User: How does a binder grip a helix whose exposed face is rich in alanine, with little side chain to hold? My target is a GCN5 family acetyltransferase from Sphaerotilaceae, and the design is a 69-residue minibinder.

Target: MQIEPLDPHSPAALSLLAQSDAYMAALYPSESNHLEDPQALAQPRVRFIGVWLAEWLAGCAAVKVVDDAEVPYGEIKRVFVQPHFRGRGISKVLMEELESHLRAQGIGLARLETGVHQPEALKLYETLGYDRRAPFGSYAEDPLSVFMEKRLTAS

Starting binder: QKLSPAQDLNKSFIALLASIGEEQLERNIKILRKKLKKYANDKDPEVKKKVRIFSKVLKIAEELYEDNQ

Computed backbone of the complex, before any changes:
Amino acid sequence: MQIEPLDPHSPAALSLLAQSDAYMAALYPSESNHLEDPQALAQPRVRFIGVWLAEWLAGCAAVKVVDDAEVPYGEIKRVFVQPHFRGRGISKVLMEELESHLRAQGIGLARLETGVHQPEALKLYETLGYDRRAPFGSYAEDPLSVFMEKRLTAS
Amino acid sequence: QKLSPAQDLNKSFIALLASIGEEQLERNIKILRKKLKKYANDKDPEVKKKVRIFSKVLKIAEELYEDNQ
Repeated sequence: MQIEPLDPHSPAALSLLAQSDAYMAALYPSESNHLEDPQALAQPRVRFIGVWLAEWLAGCAAVKVVDDAEVPYGEIKRVFVQPHFRGRGISKVLMEELESHLRAQGIGLARLETGVHQPEALKLYETLGYDRRAPFGSYAEDPLSVFMEKRLTAS
Repeated sequence: QKLSPAQDLNKSFIALLASIGEEQLERNIKILRKKLKKYANDKDPEVKKKVRIFSKVLKIAEELYEDNQ
């Protein structure tokens, strides 16, 4: 299992992102999906990573540093594990790497938006210490969305 | 008990996606391809969107299957 920076325009990333988009379309109506294109993932304030199992890109995740808010935070986005590879702790490894990145940047707060139809993801985030909260940034209330945050300790 | 067109597509798509890297990939490719043809002219905007999006992933799955022959 190798965790590496991932080029969002690479063929492997585009394939995985297409699978992620289609999976979200199977779970949520169009108006509840908050999909980002690969260009947004290539921005300097975004850390986009992948997990490789041999030649397979098994999962990805990103974090965007938001430092124009009153309190700087990292927004975790695009967490997706190809279903064939689920149940192996890949999402946990991705989350821990992104949190480590935020700590290294001096950012003590992580936030995310996810959906009510992803109970495994919700359970994982709760186990990792995320708590539910009101919408943040430009997000509005959405009955299909769950907003969460975690304070990151320096240790 | 009857699935809507959108639900029928979702089920076949999720099965396809879960089978990438598995023995049943070829079977699930055939199933989803048949469902996409069945609903190709459906007038519901949500069904049209799913047909377009799932067809893109079907092509990815077909290429993965062919590469592993």

Model: Such a surface generally calls for a close fit that excludes water and leaves buried polar groups with partners. All structures and outcomes here are computed predictions, plausible but untested by experiment.

User: Binder Ile60, in helix 3, rests against target Ser15. Does Ile60→Met improve complementarity at the interface?

Model: No, predicted binding worsens, so the start remains the running best. Methionine reaches target Ala18 as well as Ser15, but ordering its flexible chain may cost more than that contact returns.

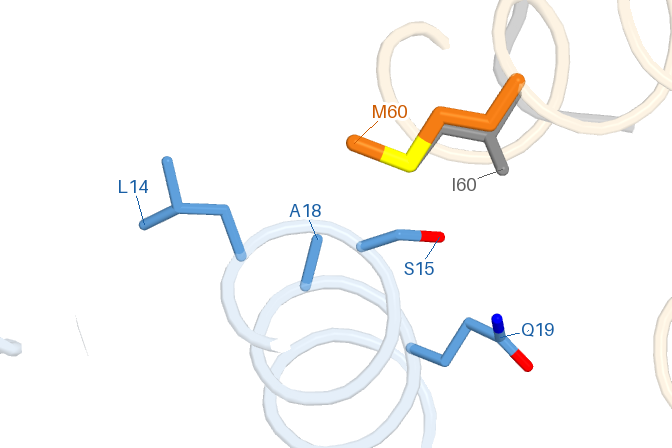
Ile60→Met near target Ser15 and Ala18, with the old side chain gray, the new one orange and target residues blue. Each close-up shows one of several predicted models, with close polar atoms joined by dashes; some don't hold up in repeat predictions, and the text doesn't count them.

User: Binder Ile20 lies against target Trp56, and binder Lys49 hydrogen-bonds to target Ser30. Does Ile20→Glu + Lys49→Glu reduce the binder's hold?

Model: Yes, the predicted hold is greatly reduced, with no reliable bound arrangement. A charge beside tryptophan may be unfavorable, though this step cannot separate the mutations.

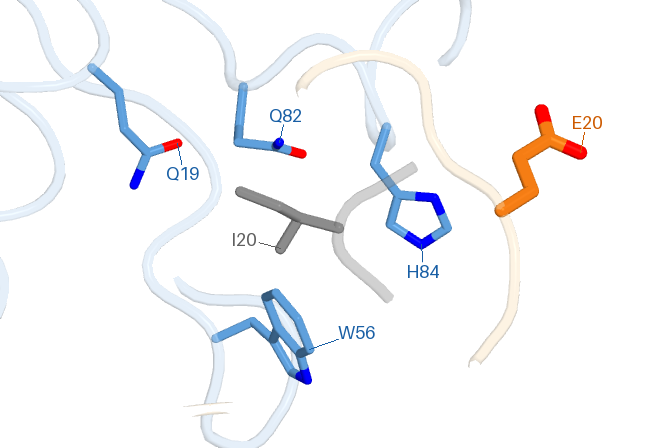
Ile20→Glu, overlaid on the earlier pose, near target Trp56 and Gln82.

User: Binder Ala18 grazes target Pro83 and His84, while binder Val57 meets the target's own Ala18 and Gln19. Is the interaction likely to be reinforced by Ala18→Gln + Val57→Tyr?

Model: No, it is predicted to be severely undermined, and the binder's placement becomes uncertain. Both side chains grow, so either could crowd the interface.

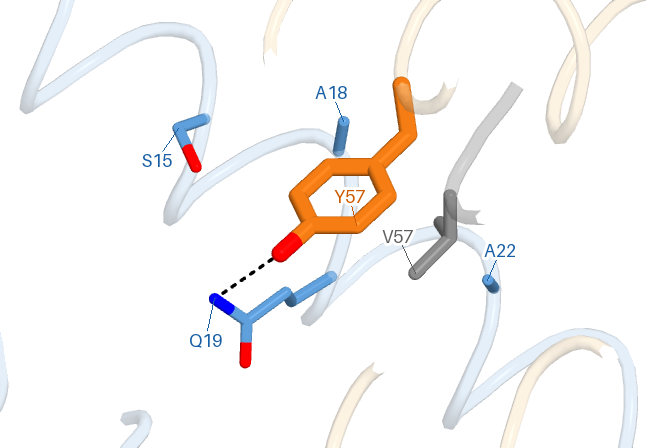
Val57→Tyr beside target Ala18 and Gln19.

User: Take binder Ala18→Leu alone, at that same edge by target Pro83 and His84. Is it affinity-enhancing, affinity-reducing or neutral?

Model: Strongly affinity-reducing in the prediction, with no dependable docking. Leucine's forked end may fit poorly against this target loop.

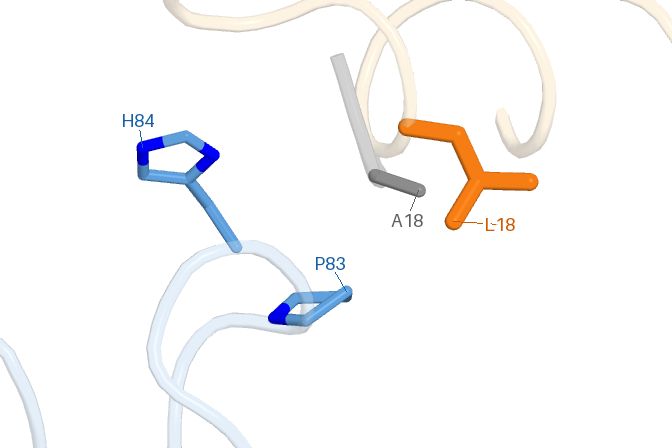
Binder Ala18→Leu beside target Pro83 and His84.

User: Binder Glu22 touches and hydrogen-bonds to target His84, and binder Val57 covers target Ala18 and Gln19. What happens to binding with Glu22→Tyr + Val57→Thr?

Model: Predicted binding decreases sharply, leaving no trustworthy pose. Removing histidine's carboxylate partner or burying a threonine hydroxyl could each be responsible.

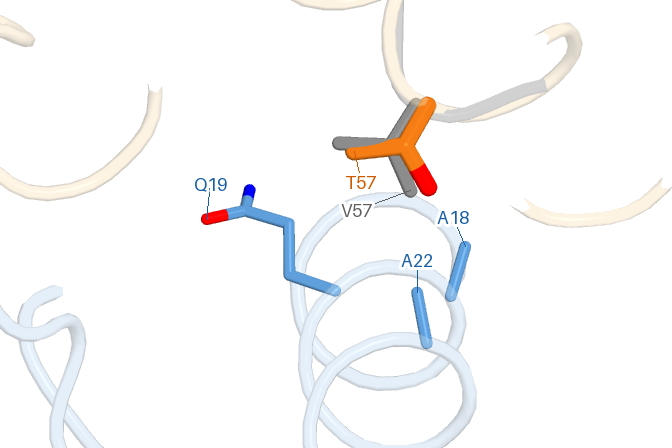
Val57→Thr, overlaid on the earlier pose, near target Ala18, Gln19 and Ala22.

User: Binder Lys49 bonds to target Ser30, and binder Ile60 meets target Ser15. Does Lys49→Ile + Ile60→Val undermine what the running best does well?

Model: No, it roughly keeps pace in the prediction, but is not carried forward. The binder sits differently, with Ile49 against target Leu14 and Ser15, and Val60 lacking a steady partner. The new nonpolar contact may offset those lost.

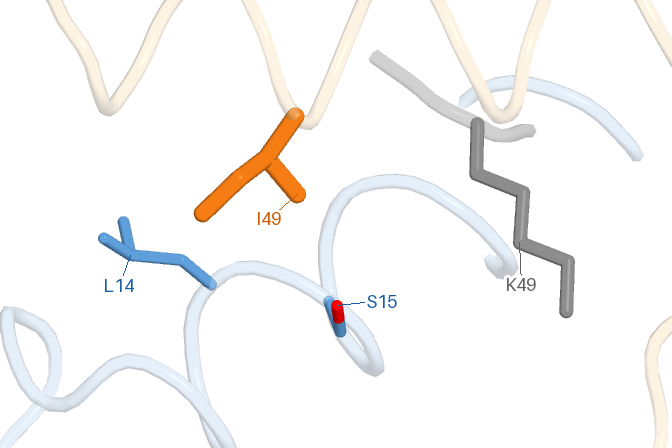
Lys49→Ile near target Leu14 and Ser15, with the old binder overlaid on the new pose.

User: Return to binder Ile20, the loop residue against target Trp56. Does Ile20→Glu alone improve complementarity?

Model: No, modelled binding worsens greatly, and no clear pose emerges. This mutation could therefore account for the second step's loss. Glutamate probably pays to shed water beside the aromatic ring.

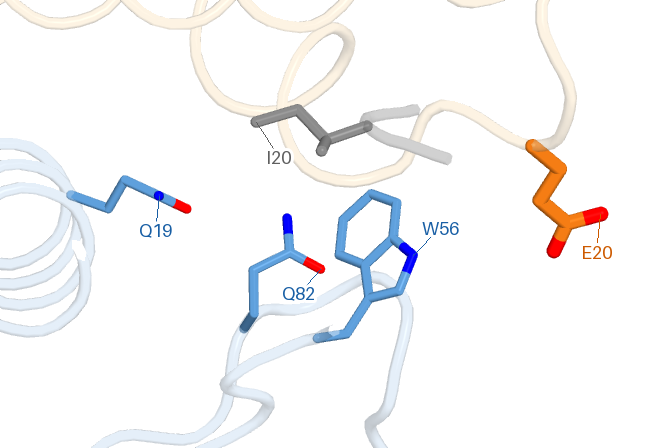
Ile20→Glu, overlaid on the earlier pose, near target Gln19, Trp56 and Gln82.

User: Binder Asn10, in helix 1, touches target Ala26 and hydrogen-bonds to its backbone. Does Asn10→Gln loosen the hold?

Model: Yes, the computed hold is much weaker, and the binder cannot be placed reliably. Glutamine keeps the amide, but its extra methylene probably spoils the hydrogen bond's geometry.

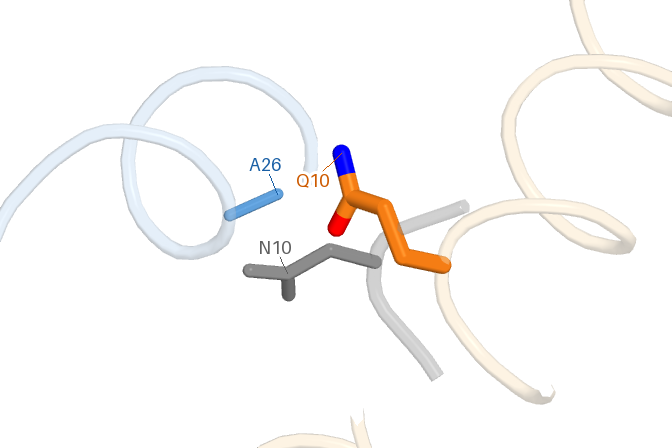
Asn10→Gln beside target Ala26.

User: Binder Ala18 skims target Pro83 and His84, and binder Lys49 bonds to target Ser30. Is Ala18→Ile + Lys49→Glu likely to reinforce the interaction?

Model: Yes, it is predicted to be greatly reinforced, and this becomes the running best. Ile18 only brushes target Pro83, and Glu49 has no lasting contact. Elsewhere, binder Ile14 gains target Tyr23, while binder Ile20 leaves target Trp56. Binder Glu46 loses its bond to target Ser30 but also escapes the like charge of target Glu31. Better helix 1 packing or less repulsion could contribute.

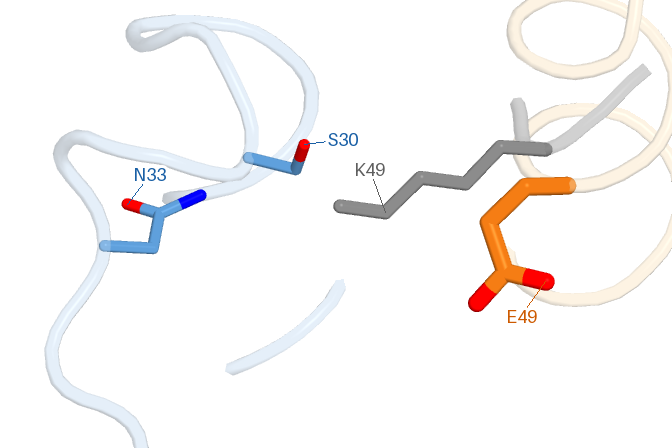
Lys49→Glu near target Ser30 and Asn33.

User: Binder Ile18 makes only that glancing contact with target Pro83. How would you classify Ile18→Ala, keeping Glu49?

Model: Strongly affinity-reducing, by prediction, so Ile18 stays. Alanine still grazes Pro83, but binder Ile14 loses target Tyr23. In this background isoleucine seems to help indirectly, by seating helix 1. Its branching next to the backbone may distinguish it from leucine.

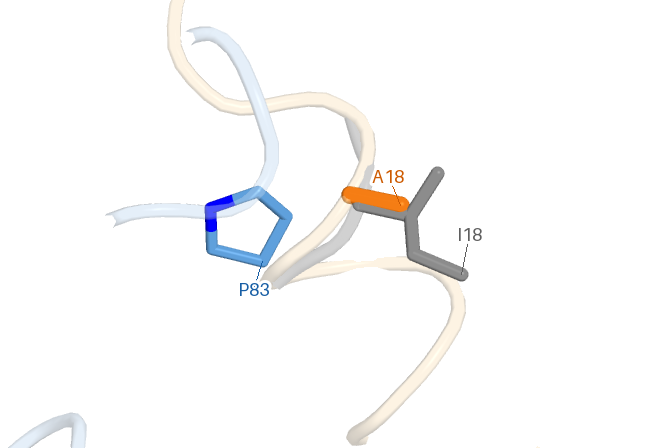
Ile18→Ala beside target Pro83.

User: Binder Phe54, in helix 3, lies across target Ala22 and Ala26. If I introduce Phe54→Pro, what happens to binding?

Model: Expected binding decreases steeply, with no credible pose. Proline removes the broad ring covering those methyl groups and, lacking a backbone NH, probably disrupts the helix too.

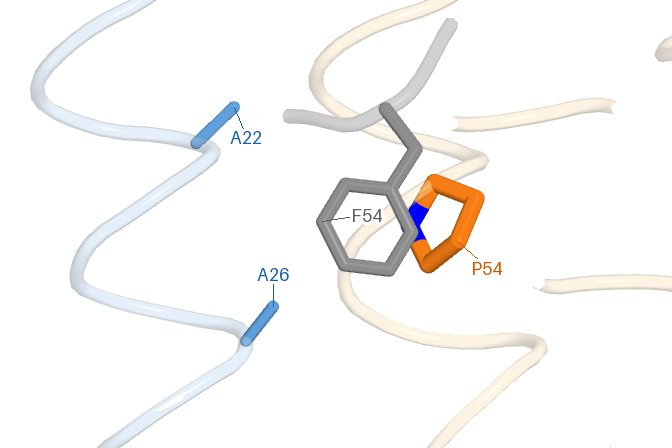
Phe54→Pro beside target Ala22 and Ala26.

User: Binder Phe13 meets target Ala22 from helix 1. Does Phe13→Leu undermine the running best?

Model: No, it builds on it, improving predicted binding and becoming the running best. Leucine keeps the Ala22 contact, and binder Ile53 gains target Asp21. A smaller nonpolar side chain may let the helices settle more comfortably.

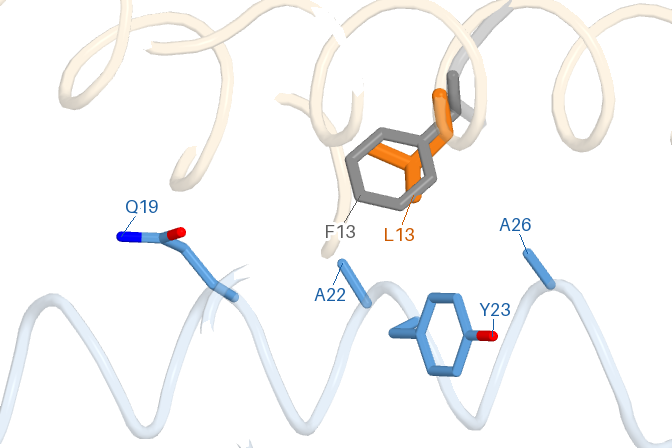
Phe13→Leu among target Gln19, Ala22, Tyr23 and Ala26.

User: Binder Ile18 brushes target Pro83, and binder Phe54 covers target Ala22 and Ala26. Does Ile18→Tyr + Phe54→Ile improve complementarity?

Model: No, predicted binding is far worse, and the docking is unresolved. Tyrosine may crowd the loop, or isoleucine may cover the alanines poorly; neither is isolated here.

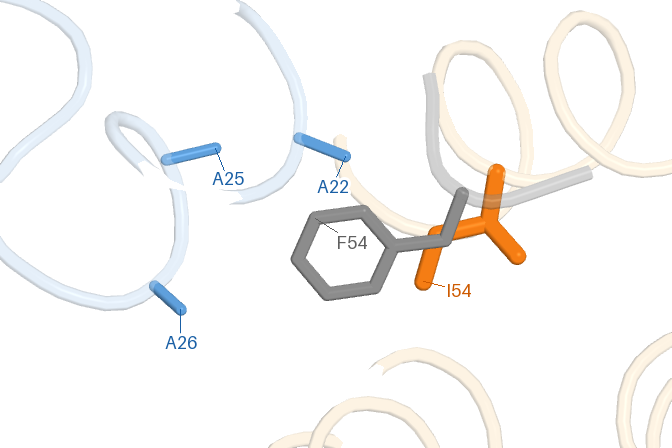
Phe54→Ile near target Ala22, Ala25 and Ala26.

User: Binder Ile14 touches target Ala26. Binder Leu17 nestles against target Gln19 and Tyr23, with a backbone hydrogen bond to target Gln82. Does Ile14→Lys + Leu17→His reduce the hold?

Model: Yes, the modelled hold is drastically reduced, without a convincing bound position. Putting charged or polar groups into this nonpolar patch is probably costly, though either mutation could dominate.

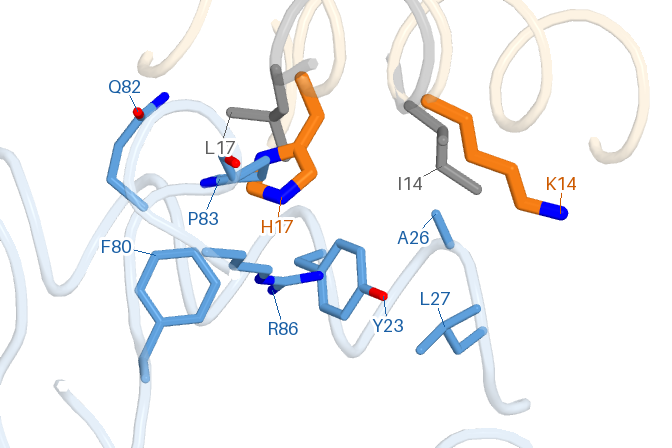
Ile14→Lys + Leu17→His, overlaid on the earlier pose, near target Tyr23, Ala26, Gln82 and Pro83.

User: Binder Glu49 has no regular partner on the target. Is the interaction likely to be reinforced by Glu49→Lys?

Model: No, it is predicted to stay about as is, and Glu49 is retained. Lysine regains the bond to target Ser30, as does binder Glu46, which again approaches target Glu31. Binder Glu22 settles against target His84, while binder Ile53 loses target Asp21. These changes may cancel or simply matter little.

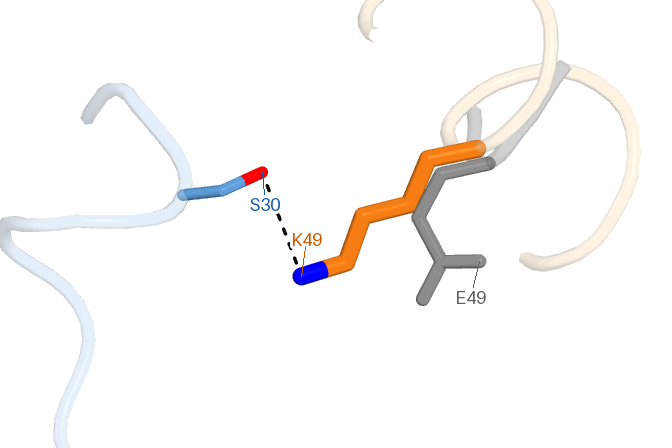
Glu49→Lys beside target Ser30.

User: Binder Ile18 still skims target Pro83. How would you classify Ile18→Ala now that binder Leu13 is present?

Model: About neutral for predicted affinity, so the running best stands. Alanine grazes Pro83, binder Glu22 gains packing against target His84, and binder Ile53 leaves target Asp21. The same mutation is very costly alongside Phe13, suggesting that Leu13 makes isoleucine's support unnecessary.

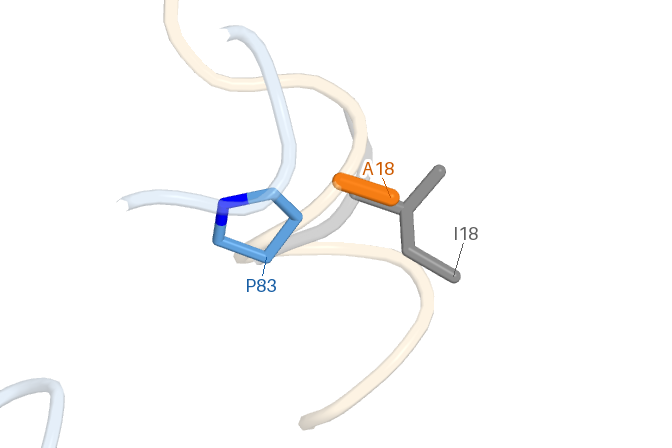
Ile18→Ala next to target Pro83.

User: Binder Asn28, in helix 2, has no persistent target contact, and binder Ile18 just reaches target Pro83. What happens with Ile18→Ala + Asn28→Ser?

Model: Predicted binding increases, and both mutations are carried forward. Binder Ala18 still brushes Pro83, and Ser28 finds no steady target partner. Since Ile18→Ala alone is about neutral, the gain points to serine, at least in this combination. The contacts do not explain it.

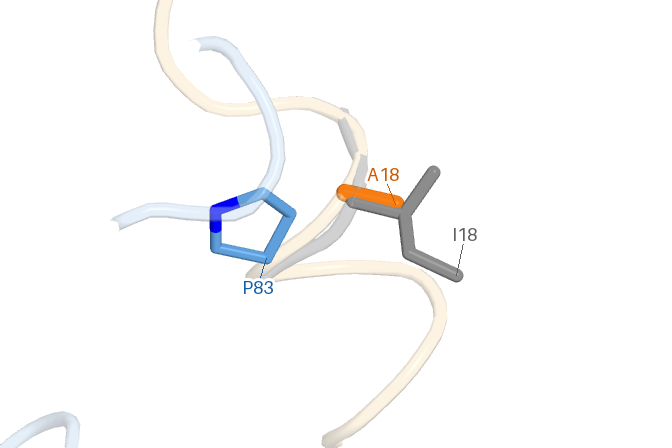
Ile18→Ala with target Pro83.

User: Which design is best overall?

Model: The one from that step: QKLSPAQDLNKSLIALLASIGEEQLERSIKILRKKLKKYANDKDPEVKEKVRIFSKVLKIAEELYEDNQ

It differs from the start by Phe13→Leu + Asn28→Ser + Lys49→Glu. Its predicted binding is far better, and its interface is modelled with confidence.

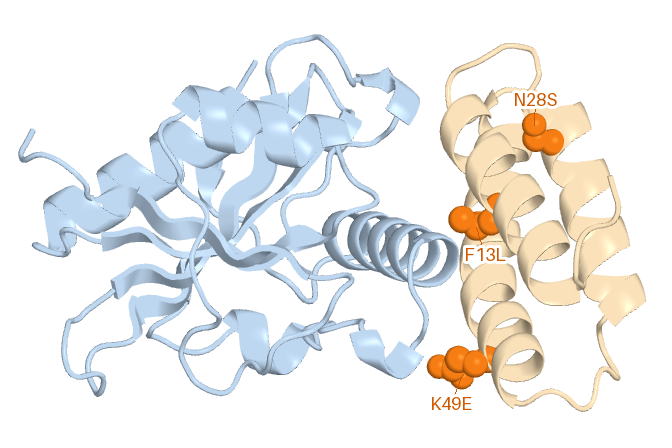
The final complex, with the target pale blue, the binder pale orange and side chains that differ from the start as orange spheres.

User: What does this target want from a binder?

Model: The predictions favor nonpolar cover over target Ala22 and Ala26, supplied by binder Leu13, Ile14, Ile53 and Phe54, with leucine preferred to phenylalanine at 13. Binder Leu17 bridges target Gln19, Tyr23 and Pro83. Branched nonpolar residues extend the patch: binder Val57 on target Gln19, Ile60 on Ser15 and Ile20 on Trp56.

Around it, binder Asn10 offers a short amide to the backbone of target Ala26, binder Lys50 bonds to the backbone of target Ala25, and binder Glu22 bonds to target His84. Binder position 49 can take either charge, serine is favored at 28, and whether alanine can replace isoleucine at 18 depends on the surrounding sequence.

In the binder, the predictions disfavor glutamine at 10, leucine at 18, glutamate at 20, proline at 54 and methionine at 60. Polar replacements at 14 and 17, and changes at 22 and 57, also look risky, though that evidence comes only from paired mutations.